Interviewer: The target is 5-carboxymethyl-2-hydroxymuconate delta-isomerase, with this sequence: MKSSNTICGPGDPIQLPPNSTQVDYEAEFAVVIGKGGTRIPEESAYEHVAGYMILHDVTARDMQFGDKQWFRGKSCDTFAPTGPWIVTRDEVPDPHNLRISLTLNGETMQDSSTSNLIFKVPYLVSYLSQSLTWKAGDLISTGTPPGVGVFRKPQVFMKAGDSASVTVEGLGTLTNPVVGAPRN

The starting minibinder is: LNERFIYHLVYGKIGDETPPKILSVEPVKDGNVTRVYVKARDKDGNIRRFLITFDAEEDLLSIEQLR

This is the structural model for those sequences.
Amino acid sequence: MKSSNTICGPGDPIQLPPNSTQVDYEAEFAVVIGKGGTRIPEESAYEHVAGYMILHDVTARDMQFGDKQWFRGKSCDTFAPTGPWIVTRDEVPDPHNLRISLTLNGETMQDSSTSNLIFKVPYLVSYLSQSLTWKAGDLISTGTPPGVGVFRKPQVFMKAGDSASVTVEGLGTLTNPVVGAPRN
Amino acid sequence: LNERFIYHLVYGKIGDETPPKILSVEPVKDGNVTRVYVKARDKDGNIRRFLITFDAEEDLLSIEQLR
């Protein structure tokens, strides 16, 4: 779950917060709602999908584990790069067979497939709609593949001067530079 | 209407690496639907025109490129 202040676009910098040393990458395939609703059955879930786009679910691991709640670690300004565009549902006949990868400075850190998602698109649309009302334009995060930096040995975190790129087959590539916190 | 949603839909239909420039967004109500006419300039300077249709609940019904 991320708050609206996190959203930024292609090429916008990911800003490292001054109070974290463990800012991590997470490549995600995201669902874009096109038709609103609540309590949506799985059988009709795709009728509510406009299409898909890429999400980079940036996370401060020291905040995430230190708080014992994931919200703050995922809610810093610029921590939800999204884009570059929406690919409409009709152009993606099988959303569960797309390669998904992330590179950090050109080095592959995550490389998987949307076929490995534990929770499929119809389930996510339906399940979340039992607790909230979807509106056209809403995004659903579907989770991230293996290879996040906190669980690597040695651990890898993003630092100022890095460039992160997320690619999902058929959806393009989302690239954002990483910069240090602004001085105040 | 959600301008960011409209922008990302149009950008995706153009499909250029370089973002298009949106020149106009003109919603026109027609009974129970809203027709949104979008004019954009692509990376090569070509004018692209789109029609996006929403229902009364602002749900997306269709997007098509116009000639």
């Amino acid at each position: 779950m991320k708050s609206s202040n996190t959203i930024c676009g292609p090429g916008d910098p990911i800003q490292l917060p001054p109070n974290s040393t463990q800012v991590d990458y997470e490549a995600e395939f995201a669902v874009v709602i096109g038709k609103g609703g609540t309590r949506i059955p799985e059988e009709s879930a795709y009728e509510h999908v406009a299409g898909y786009m890429i999400l980079h679910d940036v996370t401060a691991r020291d905040m995430q584990f230190g708080d014992k709640q994931w919200f703050r670690g995922k809610s810093c300004d610029t921590f939800a790069p999204t884009g570059p565009w929406i690919v409409t549902r009709d152009e993606v006949p099988d959303p569960h067979n797309l390669r998904i990868s992330l590179t950090l400075n050109g080095e592959t850190m995550q490389d998987s497939s949307t076929s490995n998602l534990i929770f499929k698109v119809p389930y996510l649309v339906s399940y979340l709609s039992q607790s909230l009302t979807w509106k056209a334009g809403d995004l659903i995060s579907t989770g991230t593949p293996p290879g996040v930096g906190v669980f690597r040995k040695p651990q890898v975190f993003m630092k100022a001067g890095d460039s992160a790129s997320v690619t999902v087959e058929g959806l393009g590539t989302l690239t954002n530079p990483v910069v240090g916190a602004p001085r105040n | 209407l959600n301008e960011r949603f409209i922008y990302h839909l149009v950008y995706g239909k153009i499909g250029d690496e370089t973002p298009p420039k949106i020149l106009s967004v003109e919603p026109v109500k027609d009974g129970n639907v809203t027709r949104v006419y979008v004019k954009a300039r692509d990376k090569d300077g070509n004018i692209r025109r789109f029609l996006i249709t929403f229902d009364a609940e602002e749900d997306l019904l269709s997007i098509e490129q116009l000639r």

Designer: All structures and effects on binding here are computed predictions rather than measurements.

Interviewer: The first trial makes G12S in the binder's first helix. What happens?

Designer: It is a far poorer predicted binder. Gly12 lightly touches the target's Trp85 and Ile86, and with serine the binder cannot be placed reliably. The helix may lie too close to the target here to accommodate a side chain. The starting design remains the parent sequence, meaning the best so far, against which each trial is compared.

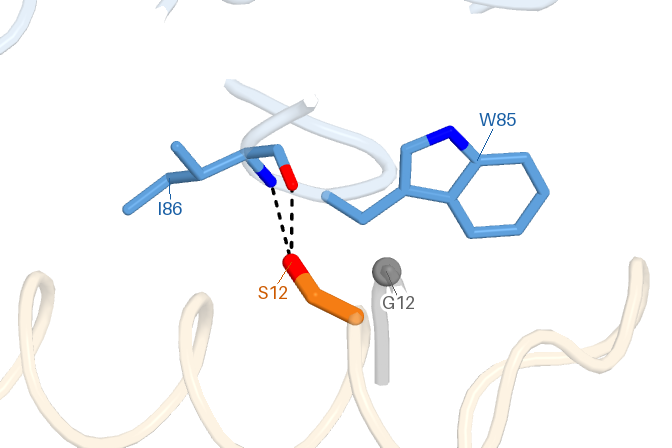
G12S is shown with the old residue in gray, the new side chain in orange, and target Trp85 and Ile86 in blue. The close-ups each come from a single predicted structure, whose polar contacts are dashed; the text goes by what most predictions agree on, which may be fewer bonds.

Interviewer: What about D16L, in the loop after that helix?

Designer: That change is predicted to destabilize the complex, so Asp16 stays. Aspartate and leucine both just graze the target's Trp85. Leucine gains no real packing, so it may simply leave a greasy group exposed where a charged one suited the solvent.

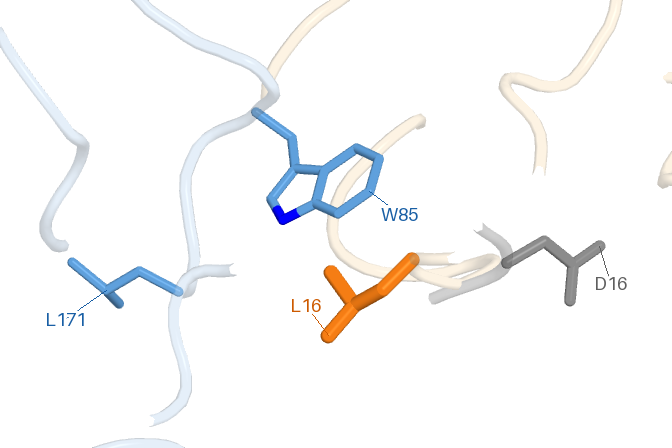
D16L is shown with target Trp85 and Leu171, the old binder overlaid on the new pose.

Interviewer: How does F5N, in the helix, fare?

Designer: It gives a much poorer predicted binder and is dropped. Phe5 rests against a largely nonpolar target patch formed by Val32, Ala50, Ile86, Ala136 and Gly137. With asparagine, no dependable binding arrangement emerges. That short, polar side chain probably cannot cover the patch or reach far enough to make a compensating contact.

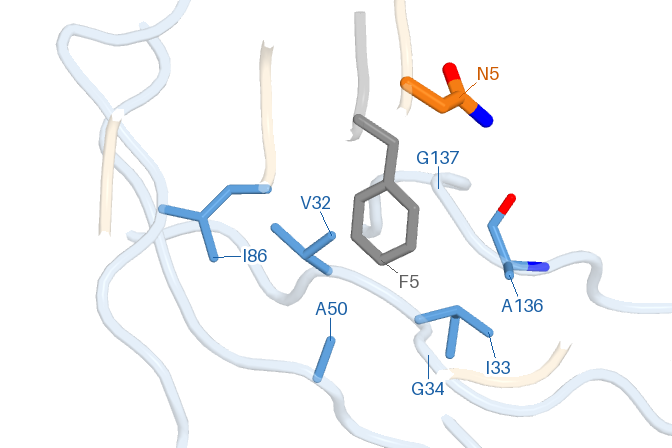
F5N is overlaid on the earlier pose, among target residues including Val32, Ala50, Ile86, Ala136 and Gly137.

Interviewer: And Y11F, further along the helix?

Designer: This is a better predicted binder, and it becomes the parent sequence. Both rings pack against the target's Trp85, so the contacts alone don't explain the gain. Phenylalanine lacks only the hydroxyl, and a purely nonpolar ring may be easier to bury beside tryptophan.

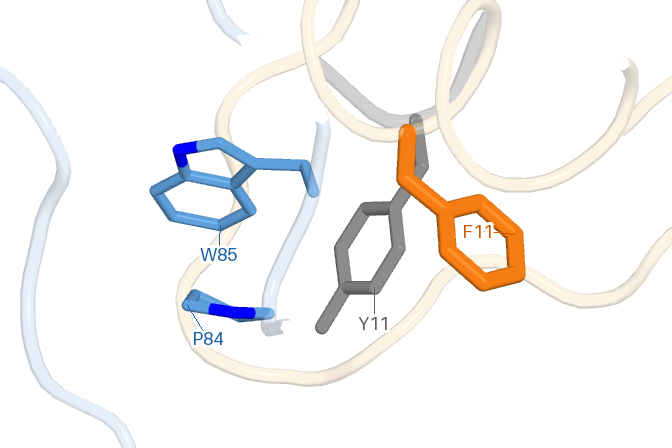
Y11F appears beside target Pro84 and Trp85.

Interviewer: What comes of H8L/D59N, pairing a helix change with one in a later loop?

Designer: Together they are predicted to stabilize the complex, and both are carried forward. Like histidine, Leu8 lies against the target's Met53, Trp85 and Ile86, with a hydrogen bond between its backbone and that of Ile86. Asn59 preserves the aspartate's packing against target Lys35 and its hydrogen bond to the backbone of Gly36. Elsewhere, binder Arg4 gains a hydrogen bond to target Thr82. Leucine plausibly suits its nonpolar neighbours better, but neither change is tested alone, so neither can take the credit.

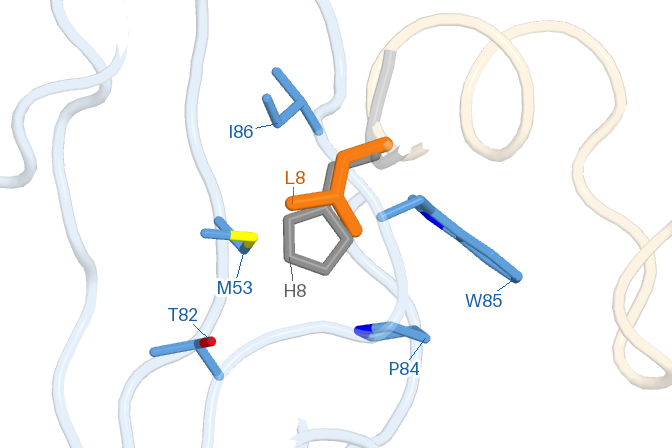
H8L is shown among target Met53, Thr82, Pro84, Trp85 and Ile86.

Interviewer: E17K reverses a charge in the loop after the helix. What is the result?

Designer: The variant is a poorer predicted binder and is set aside. Glu17 brushes the target's Trp85, whereas lysine makes no consistent contact with the target. Either that small loss or the reversed charge could be responsible.

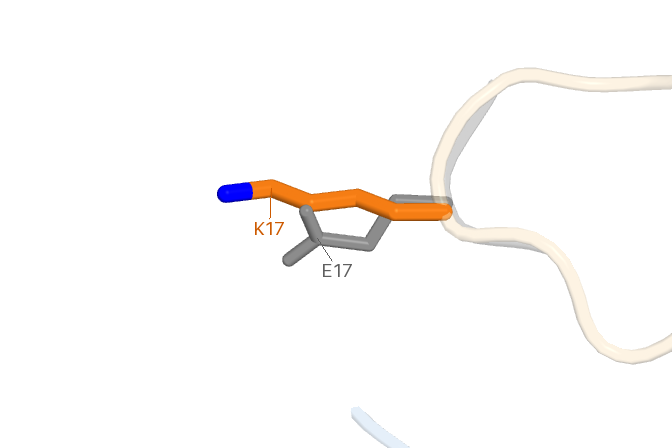
E17K is shown with no target residue near enough to draw.

Interviewer: And E17D at the same position?

Designer: Predicted binding is essentially unchanged, and the parent sequence keeps Glu17. Aspartate also loses the light contact with target Trp85, but it retains the negative charge. This suggests that charge matters more here than that contact does.

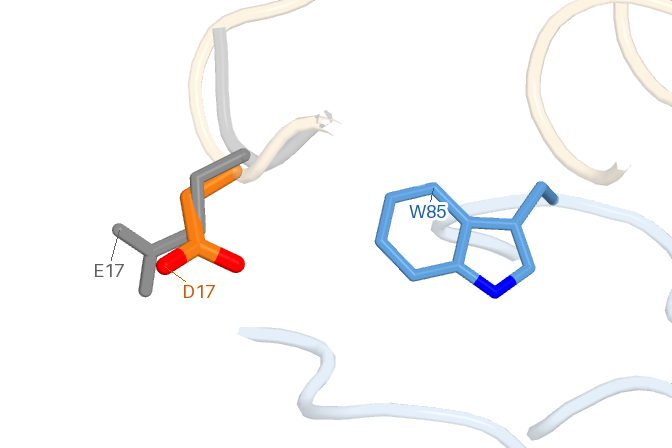
E17D appears with target Trp85.

Interviewer: What does K13I do, near the end of the helix?

Designer: It is predicted to destabilize the complex greatly, so Lys13 stays. The lysine packs against the target's Thr88, hydrogen-bonds to it, and forms a salt bridge with Glu91. Isoleucine makes no lasting contact. Lysine's reach and charged tip appear to be what this polar part of the target calls for.

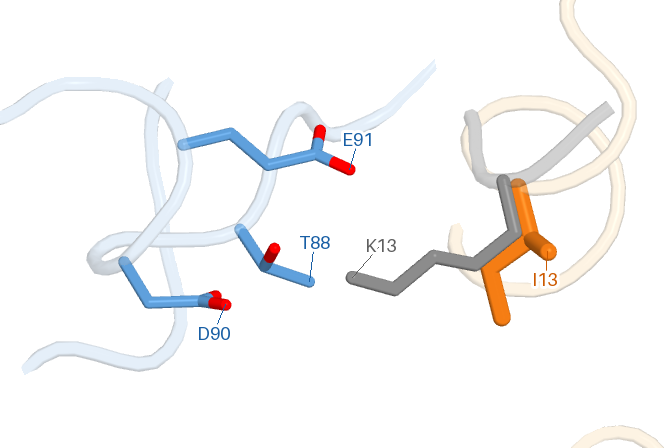
K13I is shown with target Thr88, Asp90 and Glu91.

Interviewer: How about R4Q/G12A, both in the helix?

Designer: That pair makes a far poorer predicted binder and is discarded. In the parent sequence, Arg4 hydrogen-bonds to target Thr82, while Gly12 skims target Trp85 and Ile86. The variant has no trustworthy placement, so its contacts can't be read. Crowding at position 12 would fit the serine result, though losing the arginine may also contribute.

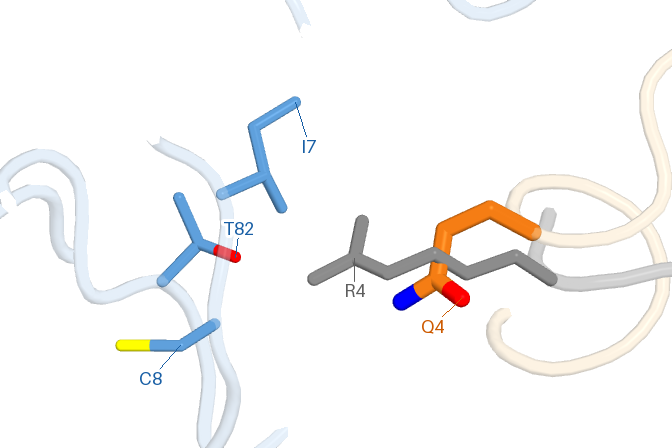
R4Q appears with target Ile7, Cys8 and Thr82.

Interviewer: What happens with N2R/F11Q?

Designer: The complex is predicted to be destabilized, and neither change is kept. Position 2, just before the helix, has no regular target contact as asparagine or arginine. In the current parent sequence Phe11 only grazes the target's Pro84 and Trp85, as does glutamine, so the contacts don't account for the decline. Losing a nonpolar surface there is one possibility, but the added charge at position 2 can't be excluded.

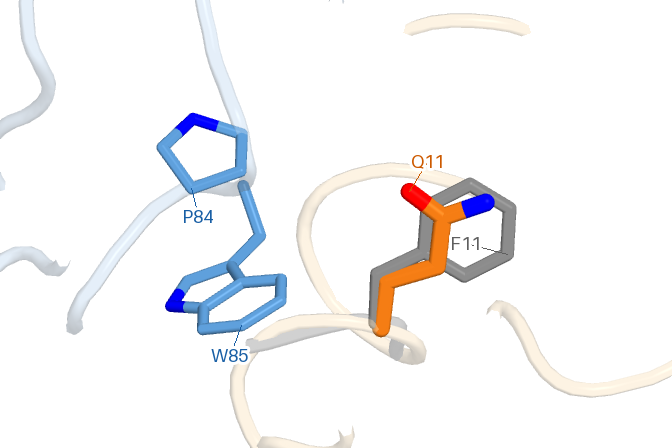
F11Q is shown beside target Pro84 and Trp85.

Interviewer: And the loop changes D16E/E58Q?

Designer: They yield a poorer predicted binder, leaving the parent sequence as it is. Before and after, position 16 lightly touches target Trp85 and position 58 lightly touches target Ala136. Those contacts offer no explanation, and either change could be the cause.

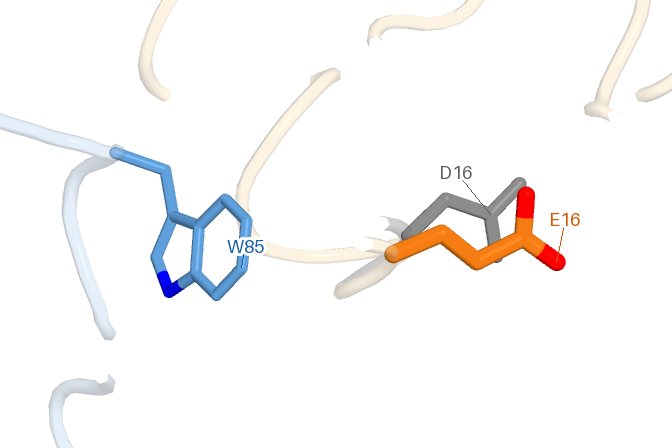
D16E appears with target Trp85.

Interviewer: G15K sits just past the helix. How does it fare?

Designer: It is predicted to stabilize the complex, and it joins the parent sequence. Glycine scarcely reaches the target's Trp85, while lysine packs against that ring and forms a salt bridge with target Glu91. Both parts of the side chain seem useful: the hydrocarbon stretch suits the tryptophan, and the positive tip meets the same acid that binder Lys13 engages.

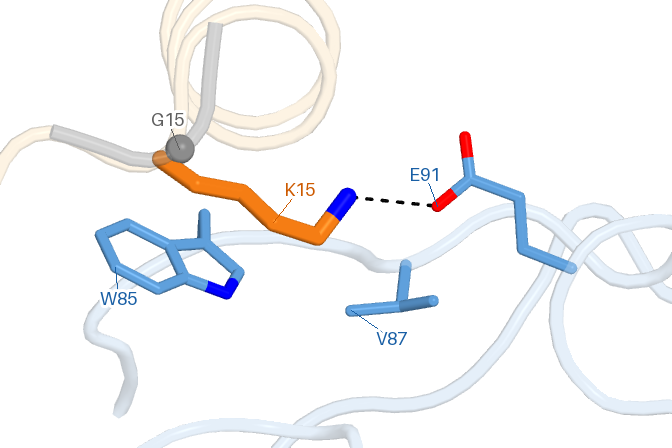
G15K is shown with target Trp85, Val87 and Glu91.

Interviewer: Back in the helix, what does F5Q do?

Designer: It comes out about level as a predicted binder, and Phe5 is retained. Glutamine gives up the ring's packing with target Val32, Ala50 and Ala136, keeps Ile86 and Gly137, and adds a hydrogen bond to the backbone of Gly137. Binder Leu1 now settles against target Ala136 and Gly137, with a backbone-to-backbone hydrogen bond to Ala136, while binder Leu8 loses its packing with target Met53.

The gains may offset the losses. Glutamine's extra length could be why it differs from asparagine, although the parent sequence has also changed since that trial.

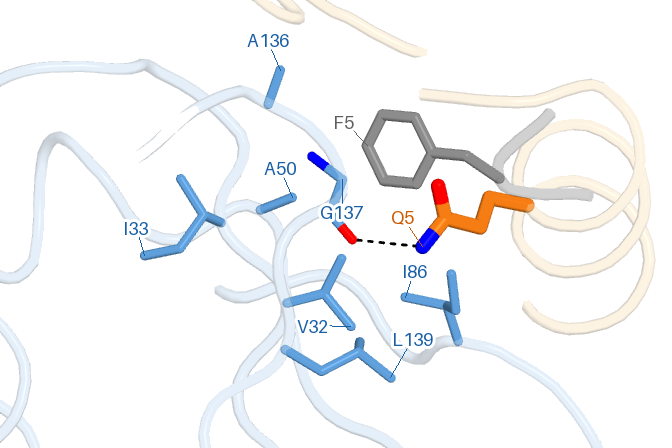
F5Q appears among target residues including Val32, Ala50, Ile86, Ala136 and Gly137.

Interviewer: What about F5E/K13T?

Designer: This is a much poorer predicted binder, and it goes no further. It removes both Phe5's nonpolar packing and Lys13's bonds to target Thr88 and Glu91, and no reliable bound structure results. Burying a charge at position 5 is probably costly, and threonine cannot form a salt bridge, but their shares of the loss are unknown.

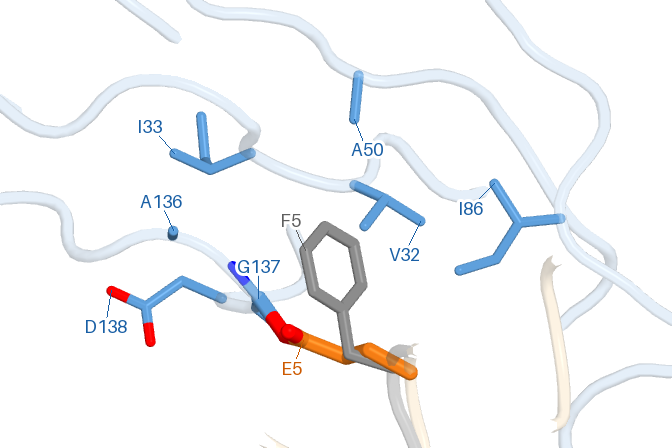
F5E is shown with target residues including Val32, Ala50, Ile86, Gly137 and Asp138.

Interviewer: How does R4K/F11I compare?

Designer: The predicted stability of the complex is about the same, so the parent sequence stands. Lys4 loses arginine's hydrogen bond to target Thr82 and merely brushes Ile7. Ile11 packs against target Trp85, where phenylalanine has only light contact with it and Pro84. Both changes may be neutral, or one may compensate for the other.

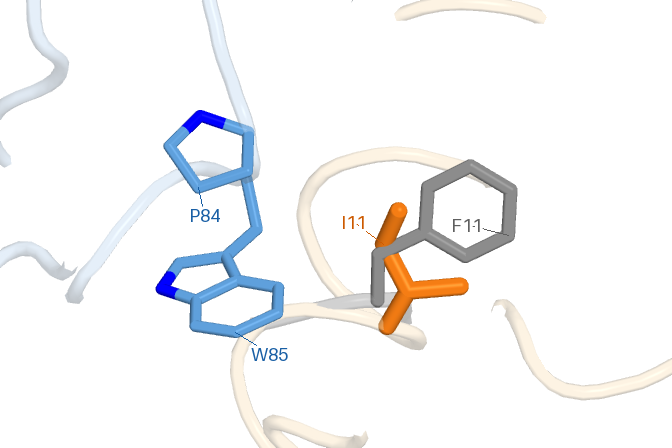
F11I appears beside target Pro84 and Trp85.

Interviewer: And F11V/L60H?

Designer: The pair is predicted to destabilize the complex severely and is not kept. Val11 packs against target Trp85, which Phe11 only skims. In the later loop, Leu60 lies against target Gly34, their backbones joined by a hydrogen bond, whereas His60 holds no steady contact. Binder Asn59 also loses its hydrogen bond to the backbone of target Gly36. That points to histidine unseating the loop, though the valine's effect isn't isolated.

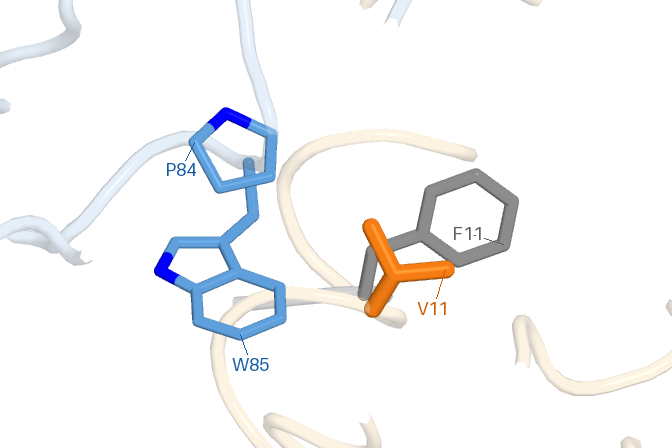
F11V is shown beside target Pro84 and Trp85.

Interviewer: Which design is best overall?

Designer: The one carrying H8L/Y11F/G15K/D59N. It is a far better predicted binder than the starting design, and its interface is modelled with confidence.

Its sequence is: LNERFIYLLVFGKIKDETPPKILSVEPVKDGNVTRVYVKARDKDGNIRRFLITFDAEENLLSIEQLR

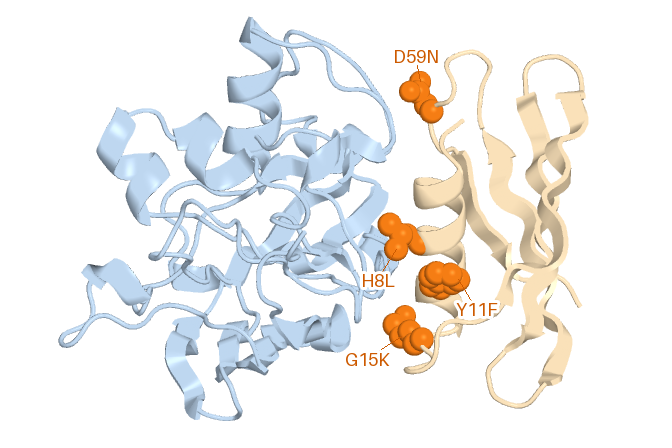
The whole final complex has the target in pale blue, the binder in pale orange, and the side chains changed from the start as orange spheres.

Interviewer: So what does this target want from a binder?

Designer: The predictions favor a helix whose nonpolar face, here Phe5, Leu8 and Leu9, gathers around the target's Ile86. Glutamine can stand in at position 5, with rearranged contacts. Beside target Trp85, they favor phenylalanine over tyrosine at position 11, with isoleucine tolerated alongside R4K, and glycine at position 12.

They also favor long, positive side chains at binder positions 13 and 15, where both lysines pair with target Glu91. Binder Arg4 adds a hydrogen bond to target Thr82, though that appears dispensable. In the later loop, Asn59 and Leu60 hold the target's stretch from Gly34 to Gly36 through packing and hydrogen bonds to its backbone.

The predictions argue against asparagine at position 5, serine at 12, isoleucine at 13, leucine at 16 and lysine at 17. Glutamate at 5, glutamine at 11, alanine at 12, threonine at 13 and histidine at 60 also look risky, though the evidence for those comes only from paired changes.